# Mutating a nanobody against a BspA-like surface antigen

The target is the BspA-like surface antigen of *Trichomonas vaginalis*.

Target sequence: MKSFAFRNCYSLSRVSLPLHSNINEIYGGAFVNCPNLISIQVDESDDRYRFSNGAFTNYDETRLIAFIPSNPTDTYIVPVTMTTIGNYAFMSCSNLVRILFSGNSIKELGTESLKGCSKLSFLYITSSSLTTIGERAFEDSPHLLKCGSIRCSKSKINLFTQRNIPIISFELDCKLIVNTCAQKLSTFSTISITLLTPIIIM

Starting nanobody, numbered sequentially along the chain: QVQLQESGGGLVQAGGSLRLSCAASGNITSSYIMGWYRQAPGKEREFVAAIEGERVLGYADSVKGRFTISRDNAKNTVYLQMNSLKPEDTAVYYCASWDLLYWGQGTQVTVSS

The predicted pose of the binder on its target:
């Protein structure tokens, strides 16, 4: 069951996580309505959780539990150890402009994990390990639909397009490619229609 | 095609300094996100530093305070100034362009104790 214990804490600017607390799982959306919350204090001897650079993670930094939505940081560089972006983990992060994955370990972006990132303009994930992007991961993140907003390996583009990301998001030279892309999109759209309509008889 | 060429690696004693350079050939712009990664023998490649234009985006915790990334957009070159070097900094250092989706060939840095 998901917990929303902190959703309506308008006065709270910092939270201390007690050592030996009985908190087994913190829901990624737990801090969405905490407009003044910018950090979580985690005891350095805690072996369950870590907070660093706006990100609340498990201790080994293999799972992002939540990025604090009101944290003022505009750039998050995801640790090389990260394998999982949890469900709702970046939900409503209003200040992030860039999320840069620094390694090849990422396997999963969770359900609605990047939903409502109103300023997020650059998402760099070149990991060959990426296999799963959850439902509505990019919903209400309009700048990810713009030319050149997403970098990923070519073999992973379909993971994003299945989640309503347009092909133009992956273009590398938007001045030149926008003109060529319009021609190629027309050509690819014709081919795609052929493969997807009654000729999908294939 | 754009190529990234690293230089400035070598052998240095602990406590010493090196400056790595990454020259880009071809069309890159000041808005491109460039960075440094490193890979020690038997370990995964790890992030070191990132820059967009002349704005530093971040450092790995293991190098913060000792390493400085900078960029000369007129020369199309990214630098990594590495001070107070430790044996654990021994690695192949790669320049990367996040916007161009590829890496340079790497330059070896070896820090002897």
């Amino acid at each position: 069951m998901k917990s929303f214990a902190f959703r309506n804490c308008y006065s709270l600017s910092r939270v201390s996580l007690p050592l030996h607390s009985n908190i087994n799982e913190i829901y990624g959306g737990a801090f969405v309505n905490c407009p003044n919350l910018i950090s979580i204090q985690v005891d350095e001897s805690d072996d369950r959780y870590r907070f660093s650079n706006g990100a609340f993670t498990n201790y080994d930094e293999t799972r992002l539990i939540a990025f604090i939505p009101s944290n003022p940081t505009d750039t998050y560089i995801v640790p090389v150890t990260m394998t999982t972006i949890g469900n709702y983990a970046f939900m409503s992060c209003s200040n992030l402009v860039r999320i840069l994955f620094s390694g090849n370990s990422i396997k999963e972006l969770g359900t609605e994990s990047l939903k409502g990132c109103s300023k997020l303009s650059f998402l760099y994930i070149t990991s060959s390990s990426l296999t799963t992007i959850g439902e509505r991961a990019f919903e209400d993140s309009p700048h990810l639909l713009k030319c050149g907003s997403i970098r990923c390996s070519k073999s992973k583009i379909n993971l994003f397009t299945q989640r309503n990301i347009p092909i133009i998001s992956f273009e590398l030279d938007c001045k030149l490619i926008v003109n060529t892309c319009a021609q190629k999109l027309s050509t690819f759209s014709t081919i795609s229609i052929t493969l997807l309509t009654p000729i999908i008889i294939m | 095609q754009v190529q990234l060429q690293e230089s400035g690696g070598g052998l240095v004693q602990a406590g010493g300094s090196l400056r790595l350079s990454c020259a880009a050939s071809g069309n890159i712009t000041s808005s491109y996100i460039m960075g440094w990664y490193r890979q020690a023998p038997g370990k995964e490649r790890e992030f070191v530093a990132a820059i967009e234009g002349e704005r530093v985006l971040g450092y790995a915790d293991s190098v913060k305070g000792r390493f400085t990334i900078s960029r000369d957009n007129a020369k199309n070159t990214v630098y990594l100034q590495m001070n107070s070097l430790k044996p654990e900094d021994t690695a192949v250092y790669y320049c990367a362009s996040w916007d161009l989706l590829y890496w340079g060939q790497g330059t070896q840095v070896t820090v002897s104790s």

All structures and outcomes here are computed predictions, and none has been tested experimentally.

## CDR3 beside target Arg151

The nanobody mutation Asp99Asn is predicted to strengthen binding. Asp99 forms a salt bridge and a backbone hydrogen bond with target Arg151. Asn99 gives up the salt bridge, keeps the hydrogen bond and rests against target Phe122, while binder Ile33 loses contact with target Leu100. A neutral amide may suit this partly aromatic site better than a charge. This mutant becomes the current lead.

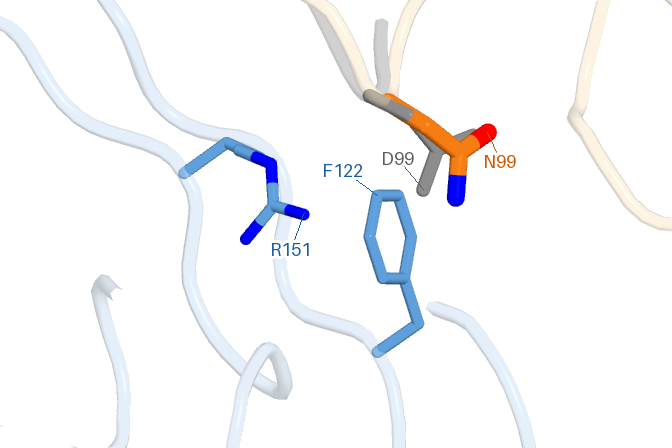
Asp99Asn beside target Phe122 and Arg151, with the old side chain gray, the new one orange and target residues blue. In every panel, a dashed line is a polar contact in that particular model; some don't hold up in repeat predictions, and the text doesn't count them.

## Packing across the CDR loops

Together, Ile33Tyr and Leu101Asp are computed to be highly unfavorable. In the current lead, Ile33 of CDR1 touches target Phe122, and Leu101 of CDR3 lies against target Tyr124 and Arg151. The mutant has no reliable bound position, and neither mutation can be blamed separately.

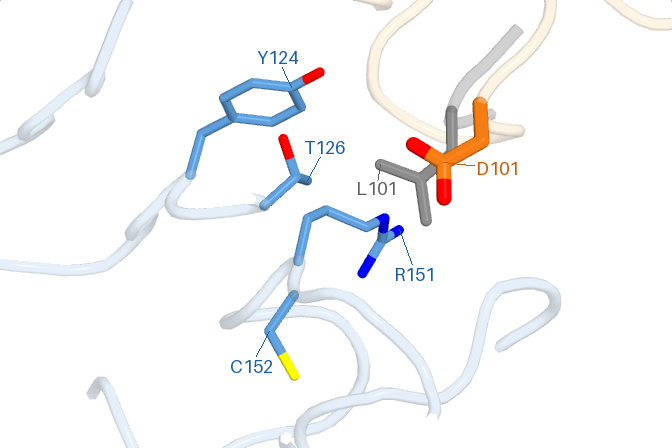
Leu101Asp overlaid on the lead's pose, near target Tyr124, Thr126 and Arg151.

Leu57Ile, in CDR2, is predicted to weaken binding sharply. Leu57 leans on target Arg98, whereas with isoleucine the nanobody cannot be placed with confidence. The two side chains are the same size, so branching nearer the backbone may be the problem.

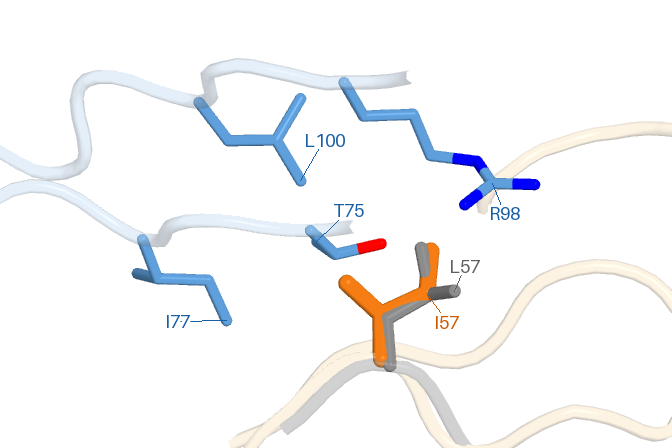
Leu57Ile overlaid on the lead's pose, among target Thr75, Ile77, Arg98 and Leu100.

Combining Asn99Pro with Leu101Asp is predicted to impair binding severely. The original residues engage target Phe122, Tyr124 and Arg151, and no dependable complex emerges without them. Proline restricts the backbone and might disturb the hydrogen bond at position 99, though its effect is not isolated.

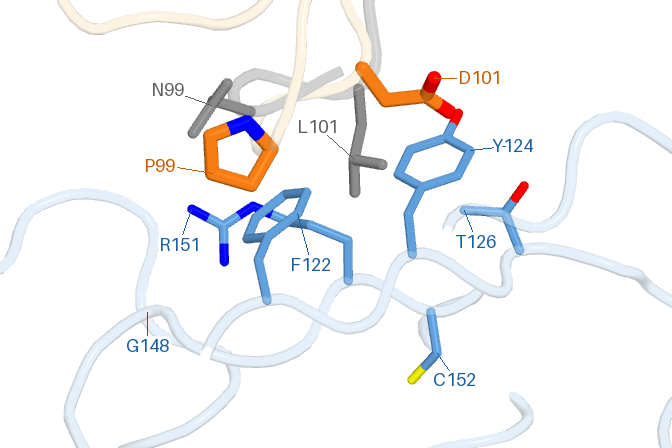
Asn99Pro and Leu101Asp overlaid on the lead's pose, near target Phe122, Tyr124 and Arg151.

Leu101Phe is computed to be strongly unfavorable. The ring retains contact with target Arg151 but trades target Tyr124 for Thr126 and Leu172. Target Phe122 now meets binder Trp98 instead of Asn99, suggesting that the extra bulk upsets the seating of CDR3.

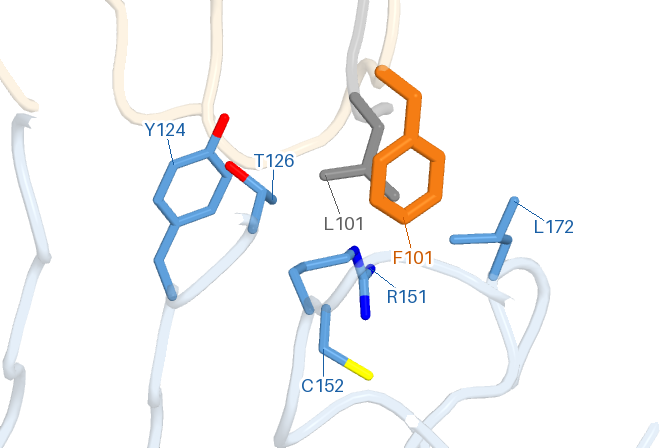
Leu101Phe with target Tyr124, Thr126, Arg151 and Leu172.

With Trp98Arg, predicted binding weakens greatly. The CDR3 tryptophan covers target Leu100, Ser102 and Tyr124, whereas the arginine only grazes target Val80 from a different binding orientation. A positive charge is probably a poor match for the largely nonpolar patch.

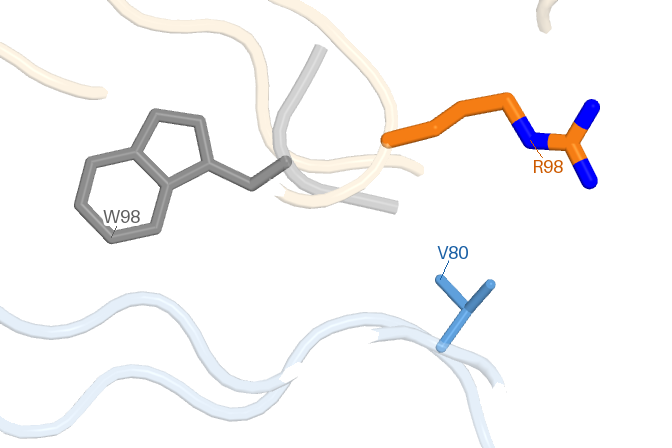
Trp98Arg near target Val80, with the earlier binder overlaid on the new pose.

Ile33Leu is predicted to impair binding markedly. The side chain moves from target Phe122 to target Leu100 and Tyr124, and the nanobody shifts. Binder Asn99 loses target Phe122, and binder Leu101 loses target Tyr124 and Arg151. Isoleucine's shape may therefore help keep CDR3 in position.

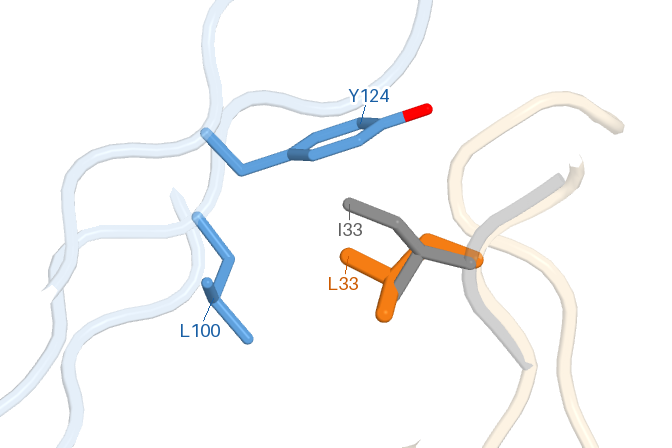
Ile33Leu near target Leu100 and Tyr124, with the earlier binder overlaid on the new pose.

The pair Tyr32Leu and Leu101Ile is computed to be very unfavorable. Tyr32 in CDR1 has no consistent target partner, while Leu101 contacts target Tyr124 and Arg151. The mutant's placement is uncertain, so contacts cannot show which mutation matters.

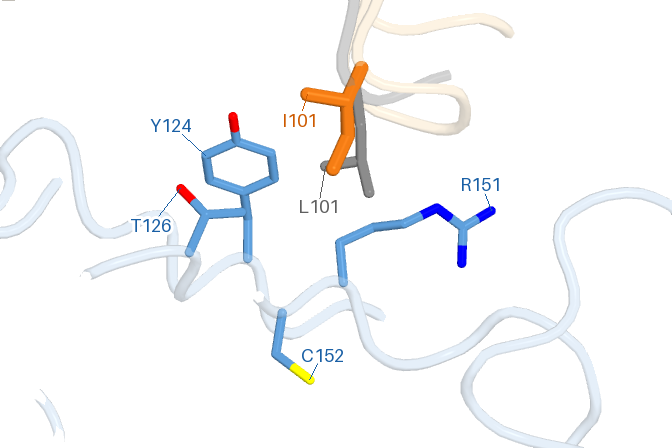
Leu101Ile overlaid on the lead's pose, near target Tyr124, Thr126 and Arg151.

Asn99Ile is predicted to weaken binding substantially. Asn99 touches target Phe122 and makes a backbone hydrogen bond with target Arg151, but isoleucine yields no trustworthy bound arrangement. Neutrality alone is evidently insufficient, and a small polar side chain may be needed.

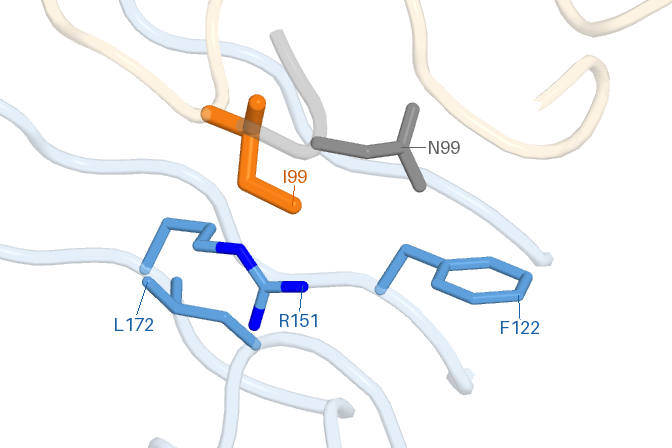
Asn99Ile with target Phe122, Arg151 and Leu172.

## CDR2 beside target Asp74 and Arg98

Arg55Lys is predicted to improve binding. Arg55 forms a salt bridge with target Asp74 but also sits near the positive charge of target Arg98. Lysine keeps the bridge without that close approach, which plausibly reduces repulsion. The mutation joins Asp99Asn in the current lead.

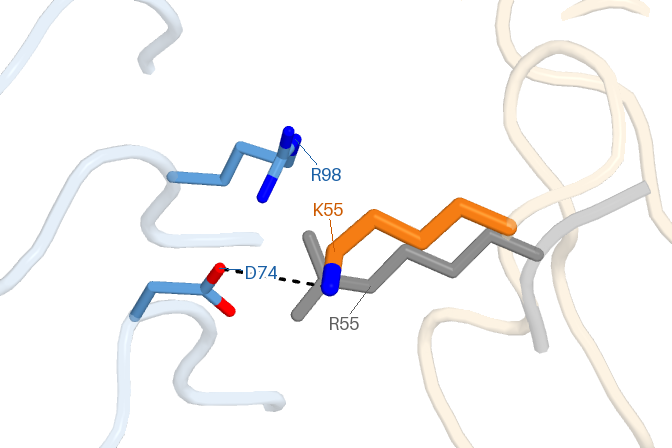
Arg55Lys with target Asp74 and Arg98.

## CDR3 around target Tyr124

Made together, Trp98Leu and Leu101Asp are computed to be favorable. Leu98 keeps tryptophan's contacts with target Leu100 and Tyr124 and adds target Phe122. Asp101 still lies against target Tyr124 and Arg151 and gains a hydrogen bond to the tyrosine. Leu101Asp also appears in two much poorer mutants above, so its value may depend on its neighbors, and neither mutation earns sole credit. Both enter the current lead.

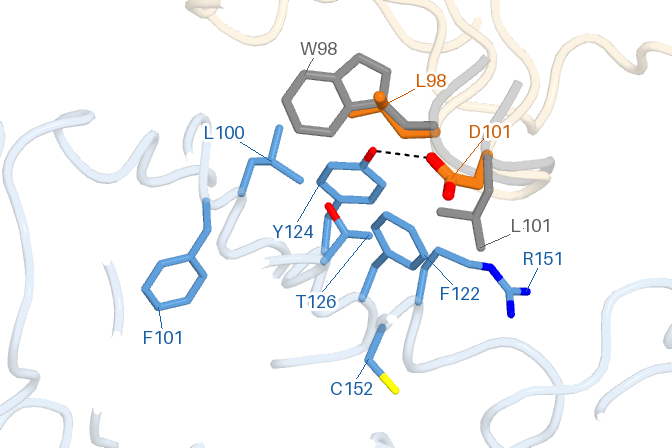
Trp98Leu and Leu101Asp with target Leu100, Phe122, Tyr124 and Arg151.

## CDR2 and the target's aromatic patch

Leu57Gly is predicted to weaken binding drastically. Leu57 rests on target Thr75 and Arg98 in the current lead, and the mutant has no well-defined bound position. Together with Leu57Ile, this suggests that both the bulk and the shape of leucine matter.

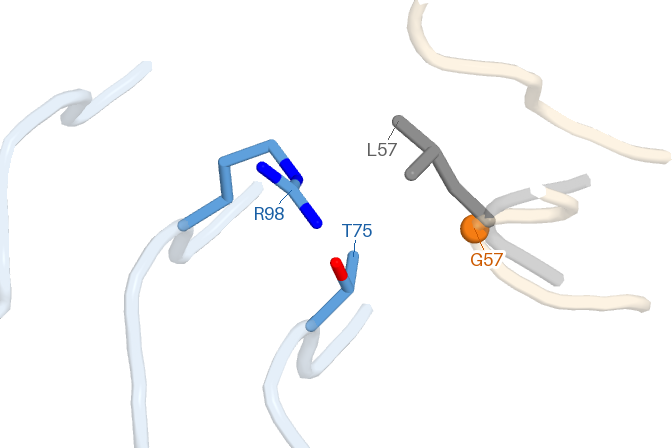
Leu57Gly with target Thr75 and Arg98.

When Leu98Glu accompanies the reversion Asn99Asp, predicted binding is severely impaired. Leu98 and Asn99 together cover target Leu100, Phe122 and Tyr124, and their replacements give no credible complex. Burying adjacent negative charges against this patch is probably costly, although their separate effects are unknown.

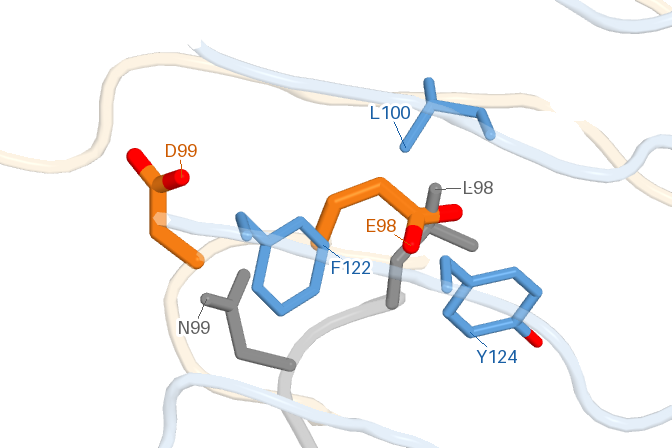
Leu98Glu and Asn99Asp with target Leu100, Phe122 and Tyr124.

Gly58Ser with Leu98Ile leaves predicted binding essentially unchanged. Ser58 settles against target Ile77, which glycine only brushes, and Ile98 keeps leucine's partners. Binder Asp61 gains a hydrogen bond to target Asn53, but binder Lys55 approaches the like charge of target Arg98, so gains and costs may cancel. Neither mutation is carried forward.

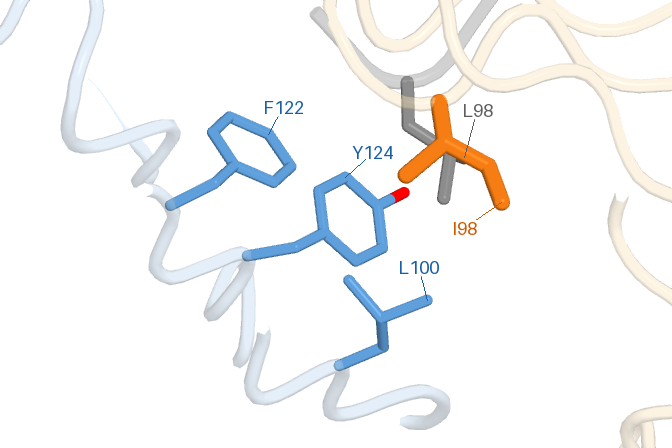
Leu98Ile with target Leu100, Phe122 and Tyr124.

Glu52Thr plus Leu98His is computed to be strongly unfavorable. Threonine loses the salt bridge that Glu52 of CDR2 makes with target Arg98. Histidine retains target Phe122 and Tyr124 but not target Leu100, which binder Ile33 now touches. The nanobody shifts, and Asn99 loses its backbone hydrogen bond to target Arg151. Either mutation could be responsible.

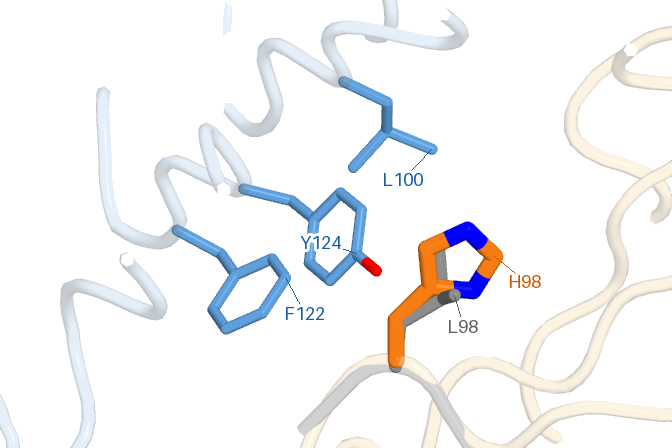
Leu98His with target Leu100, Phe122 and Tyr124.

## The whole interface

The best design carries Arg55Lys, Trp98Leu, Asp99Asn and Leu101Asp. It is predicted to bind far better than the starting nanobody, and its interface is modelled with confidence.

Final sequence: QVQLQESGGGLVQAGGSLRLSCAASGNITSSYIMGWYRQAPGKEREFVAAIEGEKVLGYADSVKGRFTISRDNAKNTVYLQMNSLKPEDTAVYYCASLNLDYWGQGTQVTVSS

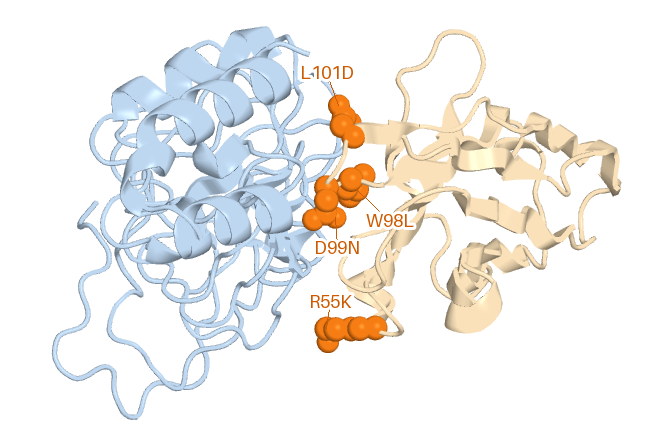
The final complex, with the target pale blue, the binder pale orange and side chains that differ from the start as orange spheres.

The predictions favor an aliphatic residue at binder position 98, leucine or possibly isoleucine, over target Leu100, Phe122 and Tyr124. Beside it they favor compact polar residues: Asn99, with its backbone hydrogen bond to target Arg151, and, in combination with Leu98, Asp101 hydrogen-bonded to target Tyr124.

In CDR2, the favored arrangement pairs Glu52 with target Arg98 and Lys55 with target Asp74. Shape appears important at Leu57, against target Thr75 and Arg98, and at Ile33 of CDR1, against target Arg98 and Phe122. Binder Tyr37, Phe47 and Leu100, which are never varied, touch target Ser102, Ile77 and Leu172, respectively.

The predictions argue against charge at binder position 98, isoleucine at 99, phenylalanine at 101, glycine at 57 and a positive charge crowding target Arg98. At binder positions 33 and 57, they disfavor even an exchange between leucine and isoleucine.